User: What is the target, and where does the nanobody sit on it?

Target: MLLSKTDKPLAKVNLIDSICRLGVSYHFEQEIDDVLQDIHKCYVENGKIILEDNLSSLALLFRVLRQQGLHVSPNVFNKFKDEQRNFKEKLITDVEGMLSLYEASHMMVHGEEILEEALSFTSTHLESISTQLSPFLATQVKYSLRQAIHKNLPRLEARRYISIYEQDPSHEEILLTLAKLDFNFLQSLHQKEFGNISK

Starting nanobody: DVQLVESGGGLVQPGGSLRLSCAASESNFSSYSMAWYRQGPGEQRELVAVILSTGFTAYADSVKGRFTISRDNAKNMVYLLMSNLRPEDTAVYYCNRILYTPWGQGTQVTVSS

Predicted structure:
Amino acid sequence: MLLSKTDKPLAKVNLIDSICRLGVSYHFEQEIDDVLQDIHKCYVENGKIILEDNLSSLALLFRVLRQQGLHVSPNVFNKFKDEQRNFKEKLITDVEGMLSLYEASHMMVHGEEILEEALSFTSTHLESISTQLSPFLATQVKYSLRQAIHKNLPRLEARRYISIYEQDPSHEEILLTLAKLDFNFLQSLHQKEFGNISK
Amino acid sequence: DVQLVESGGGLVQPGGSLRLSCAASESNFSSYSMAWYRQGPGEQRELVAVILSTGFTAYADSVKGRFTISRDNAKNMVYLLMSNLRPEDTAVYYCNRILYTPWGQGTQVTVSS
């Protein structure tokens, strides 16, 4: 069996998210675009996204596609609402799903009430339970609640995420190495450009 | 679809060297990052080295200083020069671009005394 974790579509989305958060996506723009266009066609245009029942995976897919400029209707989250149009109480115990939904809700445009409700629901409940989480997960939650991913400068986000990614026991070592080397190279280049301007 | 043909593997003694080659049928090869992976017996495939379209390279810690990845965009070729080989380098080696699903047949490298 020659299957790998990266052969599955959602595993590719998760890898793309890591590449973006590490600040090295500019090295893989064509690869990322090719994969996300295919995933958008397969999952969104062909309706397969309706079948995704895992909140963490759905919210990740939604966010990564929207970050690439590919439209996904916020109605994909309706299955996680009860008949009163409230997000289901049982989601509160799904911390990974709640964090993923919180991050996805920041991709809202004006008038998308489902995402406004998702932001309020997730931020309230993640704050409430953050003291009960494992140290690794509590750190991720506190960081995300304090600074939403879209509010950070890309290089500041990459610097901070490198530390988080390094502590993840499932991280890809070459990707971490590339991110560290790339960050140091860009930092050196910016210092040279600043010095030249000062002359 | 990209077709990937790996070659250059073989049986080599510890401390020896091999040069792997990868032919990629890709019309826009120079725009893609390319990588070498390996899969040992009973193991998952792991990323060993990457070369970006800009020529920038990165390596797994286990092969740093011993392996060199390179590319020839005019020939659509990627290479892996492996030196000071160890028994733990025994694996089927694959080339691919990052995030691409279809794989070639790979080339077997066996390091044994």

Expert: It is a terpene synthase N-terminal domain-containing protein from fabid plants, possibly just one domain of it. The site is mostly helical, spanning target residues around Lys12 to Val35 and Glu173 to Leu181. Numbering runs sequentially along each chain, not by an antibody scheme. All structures and binding effects here are computed from modelled interfaces, not measured.

User: Do F56I and L99Y make the binder stick better? Its CDR2 Phe56 touches target Leu178 and Leu181. Its CDR3 Leu99 rests against target Leu15, Ile16, Glu31 and Ile32, with a backbone hydrogen bond to Lys12.

Expert: No, predicted binding is far worse, and no reliable placement emerges. Tyrosine may be too bulky and polar for that patch, but either change could be responsible.

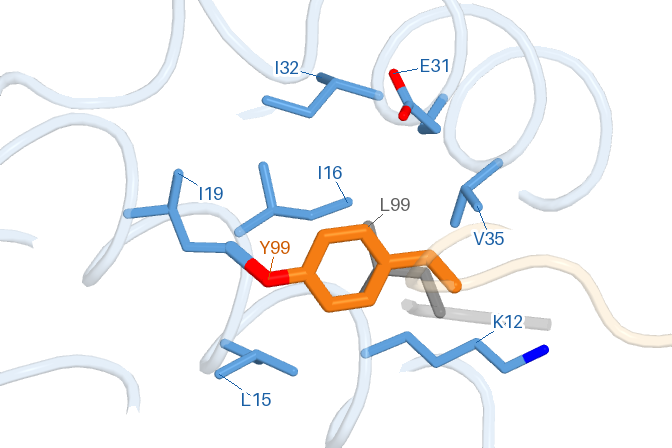
L99Y beside target Lys12, Leu15, Ile16, Glu31 and Ile32, with the old side chain gray, the new one orange and target residues blue. Each close-up shows one of several predicted models, with close polar atoms joined by dashes; the description keeps to bonds found in a majority of the models.

User: Do S31K and S33A in CDR1 improve binding? Ser31 has no steady contact, while Ser33 touches target Phe28 and hydrogen-bonds to His27 and Glu31.

Expert: No, predicted binding stays about the same. Lys31 finds no partner. Ala33 keeps Phe28 but loses both hydrogen bonds, suggesting they add little.

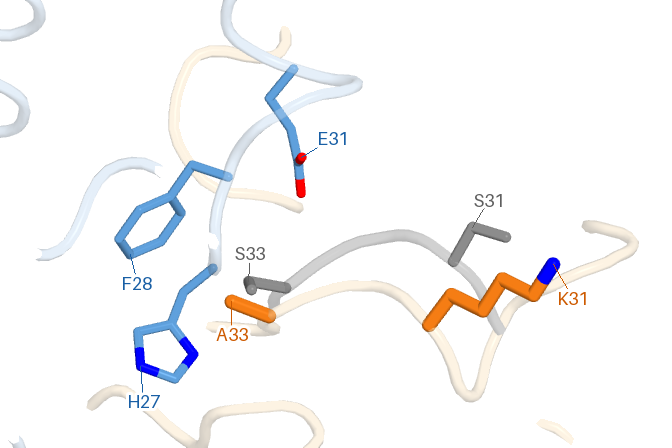
S33A and S31K with target His27, Phe28 and Glu31.

User: Verdict on Y32N with L99I? Binder Tyr32 lies against target Gln30 and Glu31 and hydrogen-bonds to Asp34; Leu99 occupies the Leu15 patch.

Expert: Predicted to be detrimental, with no dependable binding arrangement. Losing the ring's reach or leucine's shape could each explain it.

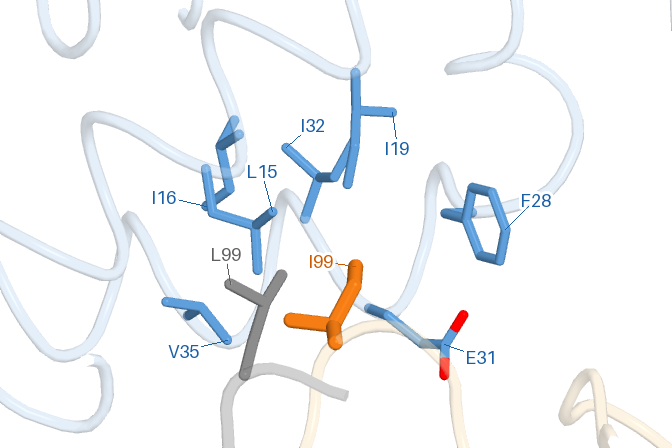
L99I among target Leu15, Ile16, Glu31 and Ile32.

User: Does S33A alone, at the contact with target His27, Phe28 and Glu31, reduce binding?

Expert: No, binding holds in the prediction. Ala33 again keeps only Phe28, so the hydroxyl looks dispensable. The starting design remains the baseline.

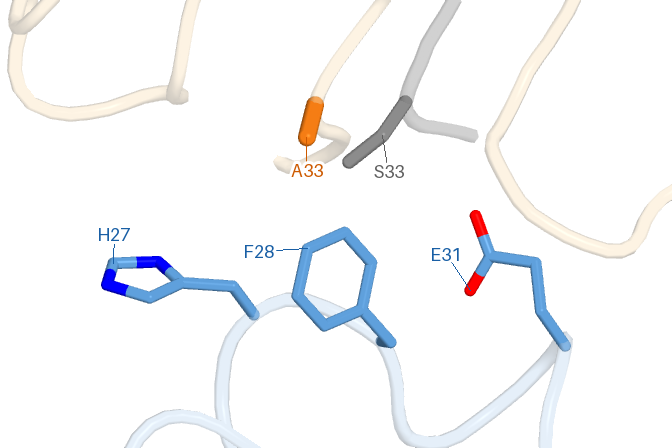
S33A beside target His27, Phe28 and Glu31.

User: Do L52Q and Y59F in CDR2 make it stick better? Leu52 contacts target His27 and Phe28, and Tyr59 grazes Ile174 and Thr177.

Expert: No, predicted binding is much worse, and the model cannot settle on a complex. A polar amide probably suits those rings poorly, though Y59F may contribute.

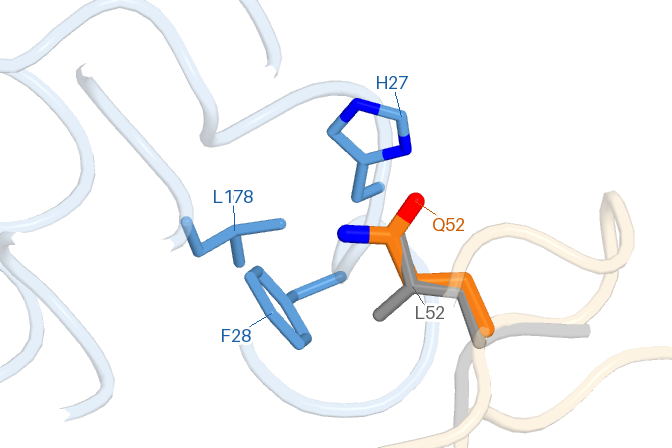
L52Q near target His27, Phe28 and Leu178.

User: Does S33A with F56M bind better? Ser33 meets target His27, Phe28 and Glu31; Phe56 meets Leu178 and Leu181.

Expert: Yes, predicted binding goes up, and both changes enter the baseline. Ala33 retains Phe28 and its backbone bond to Glu31. Met56 keeps both leucines and reaches target Asp182 and Phe185. Since S33A alone is neutral, flexible methionine probably supplies the gain.

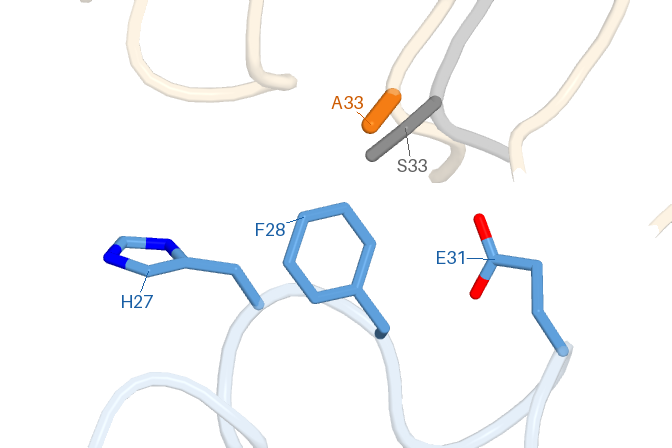
S33A with target His27, Phe28 and Glu31.

User: Verdict on L52I with L99M? Leu52 now touches target His27, Phe28 and Leu178; Leu99 touches Lys12, Leu15, Ile16, Glu31 and Ile32.

Expert: Detrimental, by prediction. Ile52 keeps the same partners, while Met99 loses Ile32 and holds Lys12 only by its backbone bond. Unbranched methionine may fill the patch less well, but neither change is isolated.

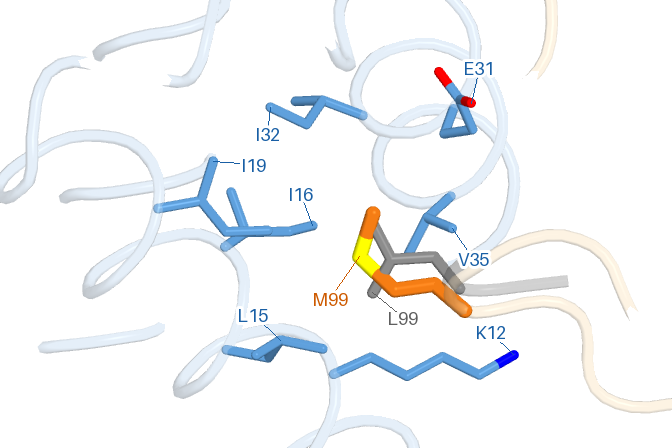
L99M among target Lys12, Leu15, Ile16, Glu31 and Ile32.

User: Does A58V reduce binding? This CDR2 alanine touches target Thr177 and Leu178.

Expert: No, it increases predicted binding and joins the baseline. Val58 keeps both neighbours and adds target Ile174. Its extra methyl groups likely fill spare room against this largely hydrophobic helix face.

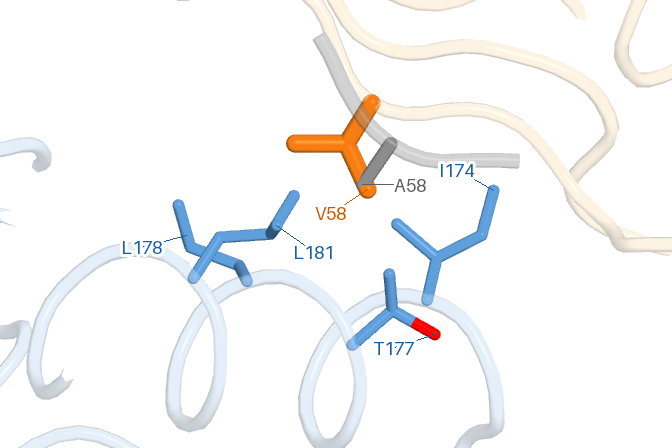
A58V against target Ile174, Thr177, Leu178 and Leu181.

User: Does L99W make it stick better? Leu99 still sits among target Lys12, Leu15, Ile16, Glu31 and Ile32.

Expert: No, it makes predicted binding worse. Trp99 keeps Glu31 and Ile32 and reaches target Leu2 and Ile19, but leaves Lys12, Leu15 and Ile16. Binder Thr101 also loses its hydrogen bond to Lys12. The large ring seems unable to sit where leucine does.

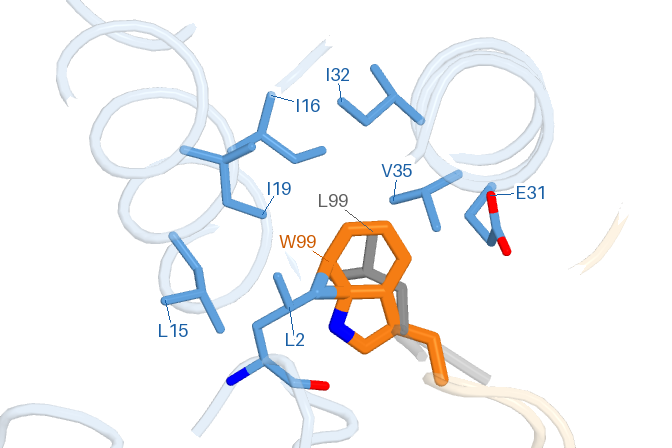
L99W with target Leu2, Leu15, Ile16, Ile19, Glu31 and Ile32.

User: Do S53K and T101D improve binding? CDR2 Ser53 has no stable partner; CDR3 Thr101 touches target Asp7 and hydrogen-bonds to Lys12.

Expert: Yes, predicted binding rises, and both carry forward. Lys53 forms a salt bridge with target Glu29, and Asp101 forms one with Lys12. Binder Arg97 regains its starting bridge to Asp34, although Leu99 loses Lys12 and Ile32. Matching charges plausibly explain the gain, but the credit cannot be divided.

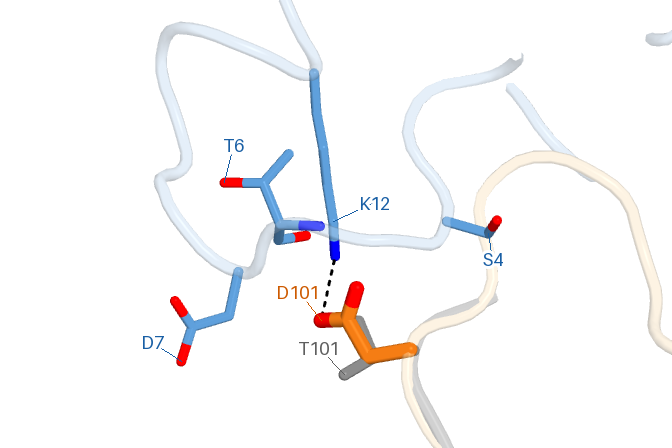
T101D near target Thr6, Asp7 and Lys12.

User: Verdict on M56V? In this baseline, Met56 touches target Leu178 and Leu181.

Expert: Neutral in the prediction, so Met56 stays. The shorter valine makes no steady contact. The lost contacts do not explain that result; perhaps they matter less in this baseline.

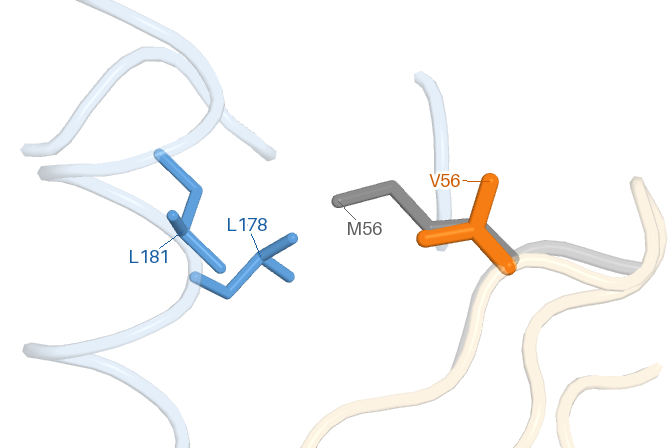
M56V beside target Leu178 and Leu181.

User: Do S31L and T57P reduce binding? Ser31 now touches target Gln30, while CDR2 Thr57 has no lasting contact.

Expert: No, predicted binding holds, and the baseline stands. Leu31 still meets Gln30, Pro57 finds no partner, and Met56 loses Leu178. Both positions seem peripheral.

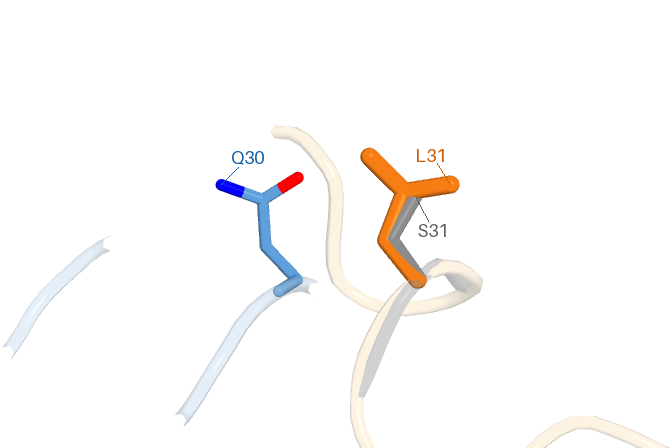
S31L next to target Gln30.

User: Do N28T and L99P make it stick better? CDR1 Asn28 only brushes target Gln30; Leu99 contacts Leu15, Ile16 and Glu31.

Expert: No, predicted binding is far worse, and the binder shifts. Thr28 has no steady contact. Pro99 keeps Ile16 and Glu31, trading Leu15 for Ile32 and Val35, while binder Leu52 loses Leu178. Proline may distort CDR3, though N28T is not ruled out.

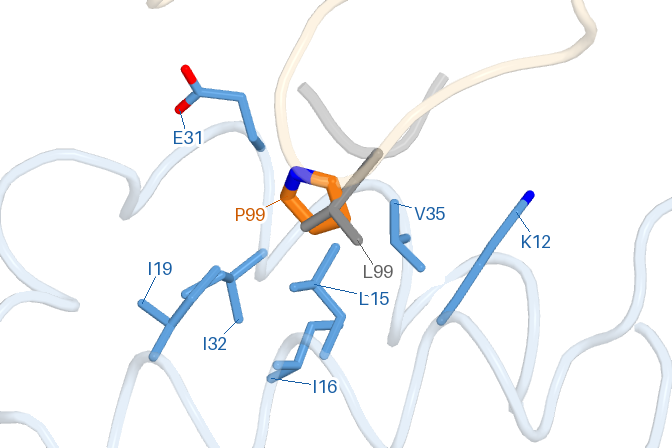
L99P among target Leu15, Ile16, Glu31, Ile32 and Val35.

User: Does Y32T with L52I bind better? Tyr32 covers target Gln30, Glu31 and Asp34; Leu52 touches His27, Phe28 and Leu178.

Expert: No, it is predicted to bind worse. Thr32 loses Asp34, including the hydrogen bond, and Ile52 loses Leu178. Binder Met56 also leaves both target leucines. Threonine is probably too short, and isoleucine's branching may hurt too.

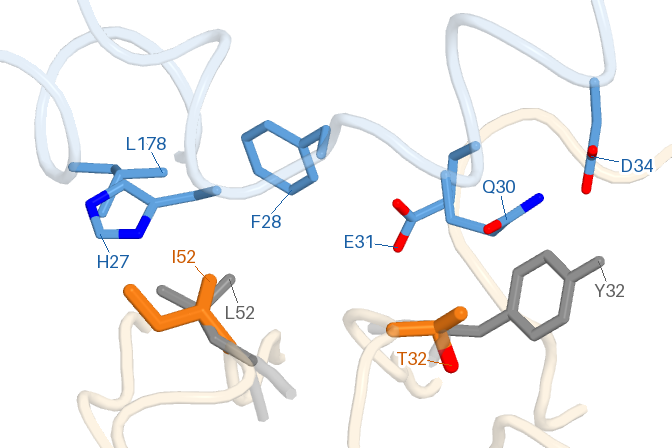
Y32T and L52I with target His27, Phe28, Gln30, Glu31, Asp34 and Leu178.

User: Verdict on V50A with L99I? CDR2 Val50 touches target Ile174; Leu99 touches Leu15, Ile16 and Glu31.

Expert: The prediction is detrimental. Ala50 hardly reaches Ile174, and binder Ala60 loses it. Ile99 gives up Ile16 while gaining Lys12 and Val35. Either hydrophobic patch may be less well filled.

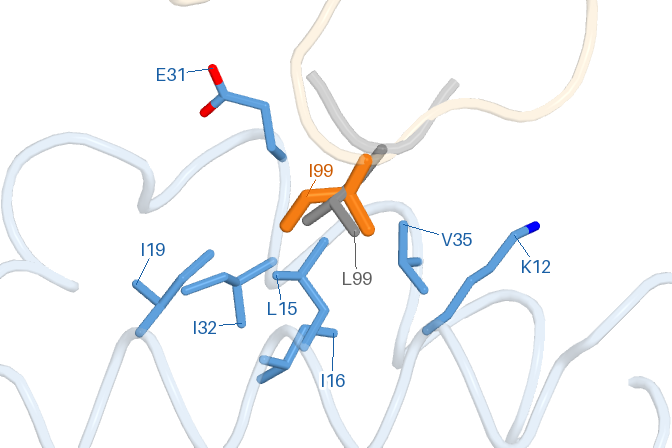
L99I near target Lys12, Leu15, Ile16, Glu31 and Val35.

User: Do L52F and R97L reduce binding? Leu52 meets target His27, Phe28 and Leu178, and CDR3 Arg97 bridges to Asp34.

Expert: Yes, predicted binding falls sharply. Phe52 keeps the same partners, but Leu97 makes no steady contact. The lost salt bridge is the likelier cause, though the bulkier ring could contribute.

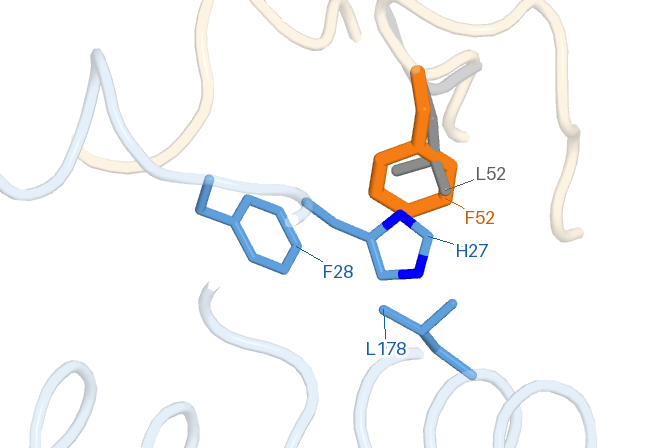
L52F beside target His27, Phe28 and Leu178.

User: Which candidate is best overall?

Expert: The one carrying S33A, S53K, F56M, A58V and T101D. Its predicted binding is far better than the start's, and its interface is modelled with confidence.

Final nanobody: DVQLVESGGGLVQPGGSLRLSCAASESNFSSYAMAWYRQGPGEQRELVAVILKTGMTVYADSVKGRFTISRDNAKNMVYLLMSNLRPEDTAVYYCNRILYDPWGQGTQVTVSS

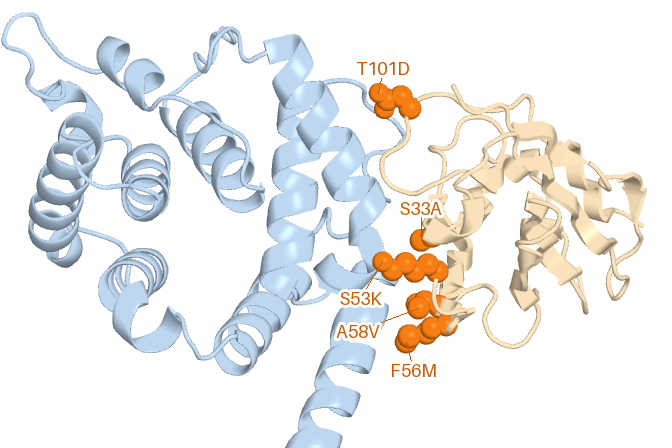
The final complex, target pale blue and binder pale orange, with side chains that differ from the start as orange spheres.

User: What does this target want from a binder?

Expert: The predictions favor well-fitted hydrophobic side chains flanked by complementary charges. Binder Leu99 suits target Leu15 and Ile16, Leu52 suits His27 and Phe28, and Val50 and Val58 cover Ile174. Methionine appears preferable to phenylalanine at binder position 56, though valine is tolerated in the final design, and position 33 can be alanine or serine.

Among polar contacts, they favor binder Tyr32 and Arg97 at target Asp34, Lys53 opposite Glu29, and Asp101 opposite Lys12. They argue against replacing Leu99, particularly with tryptophan, and against shortening Tyr32, swapping Leu52 or removing Arg97's charge, although most of that evidence comes from paired changes.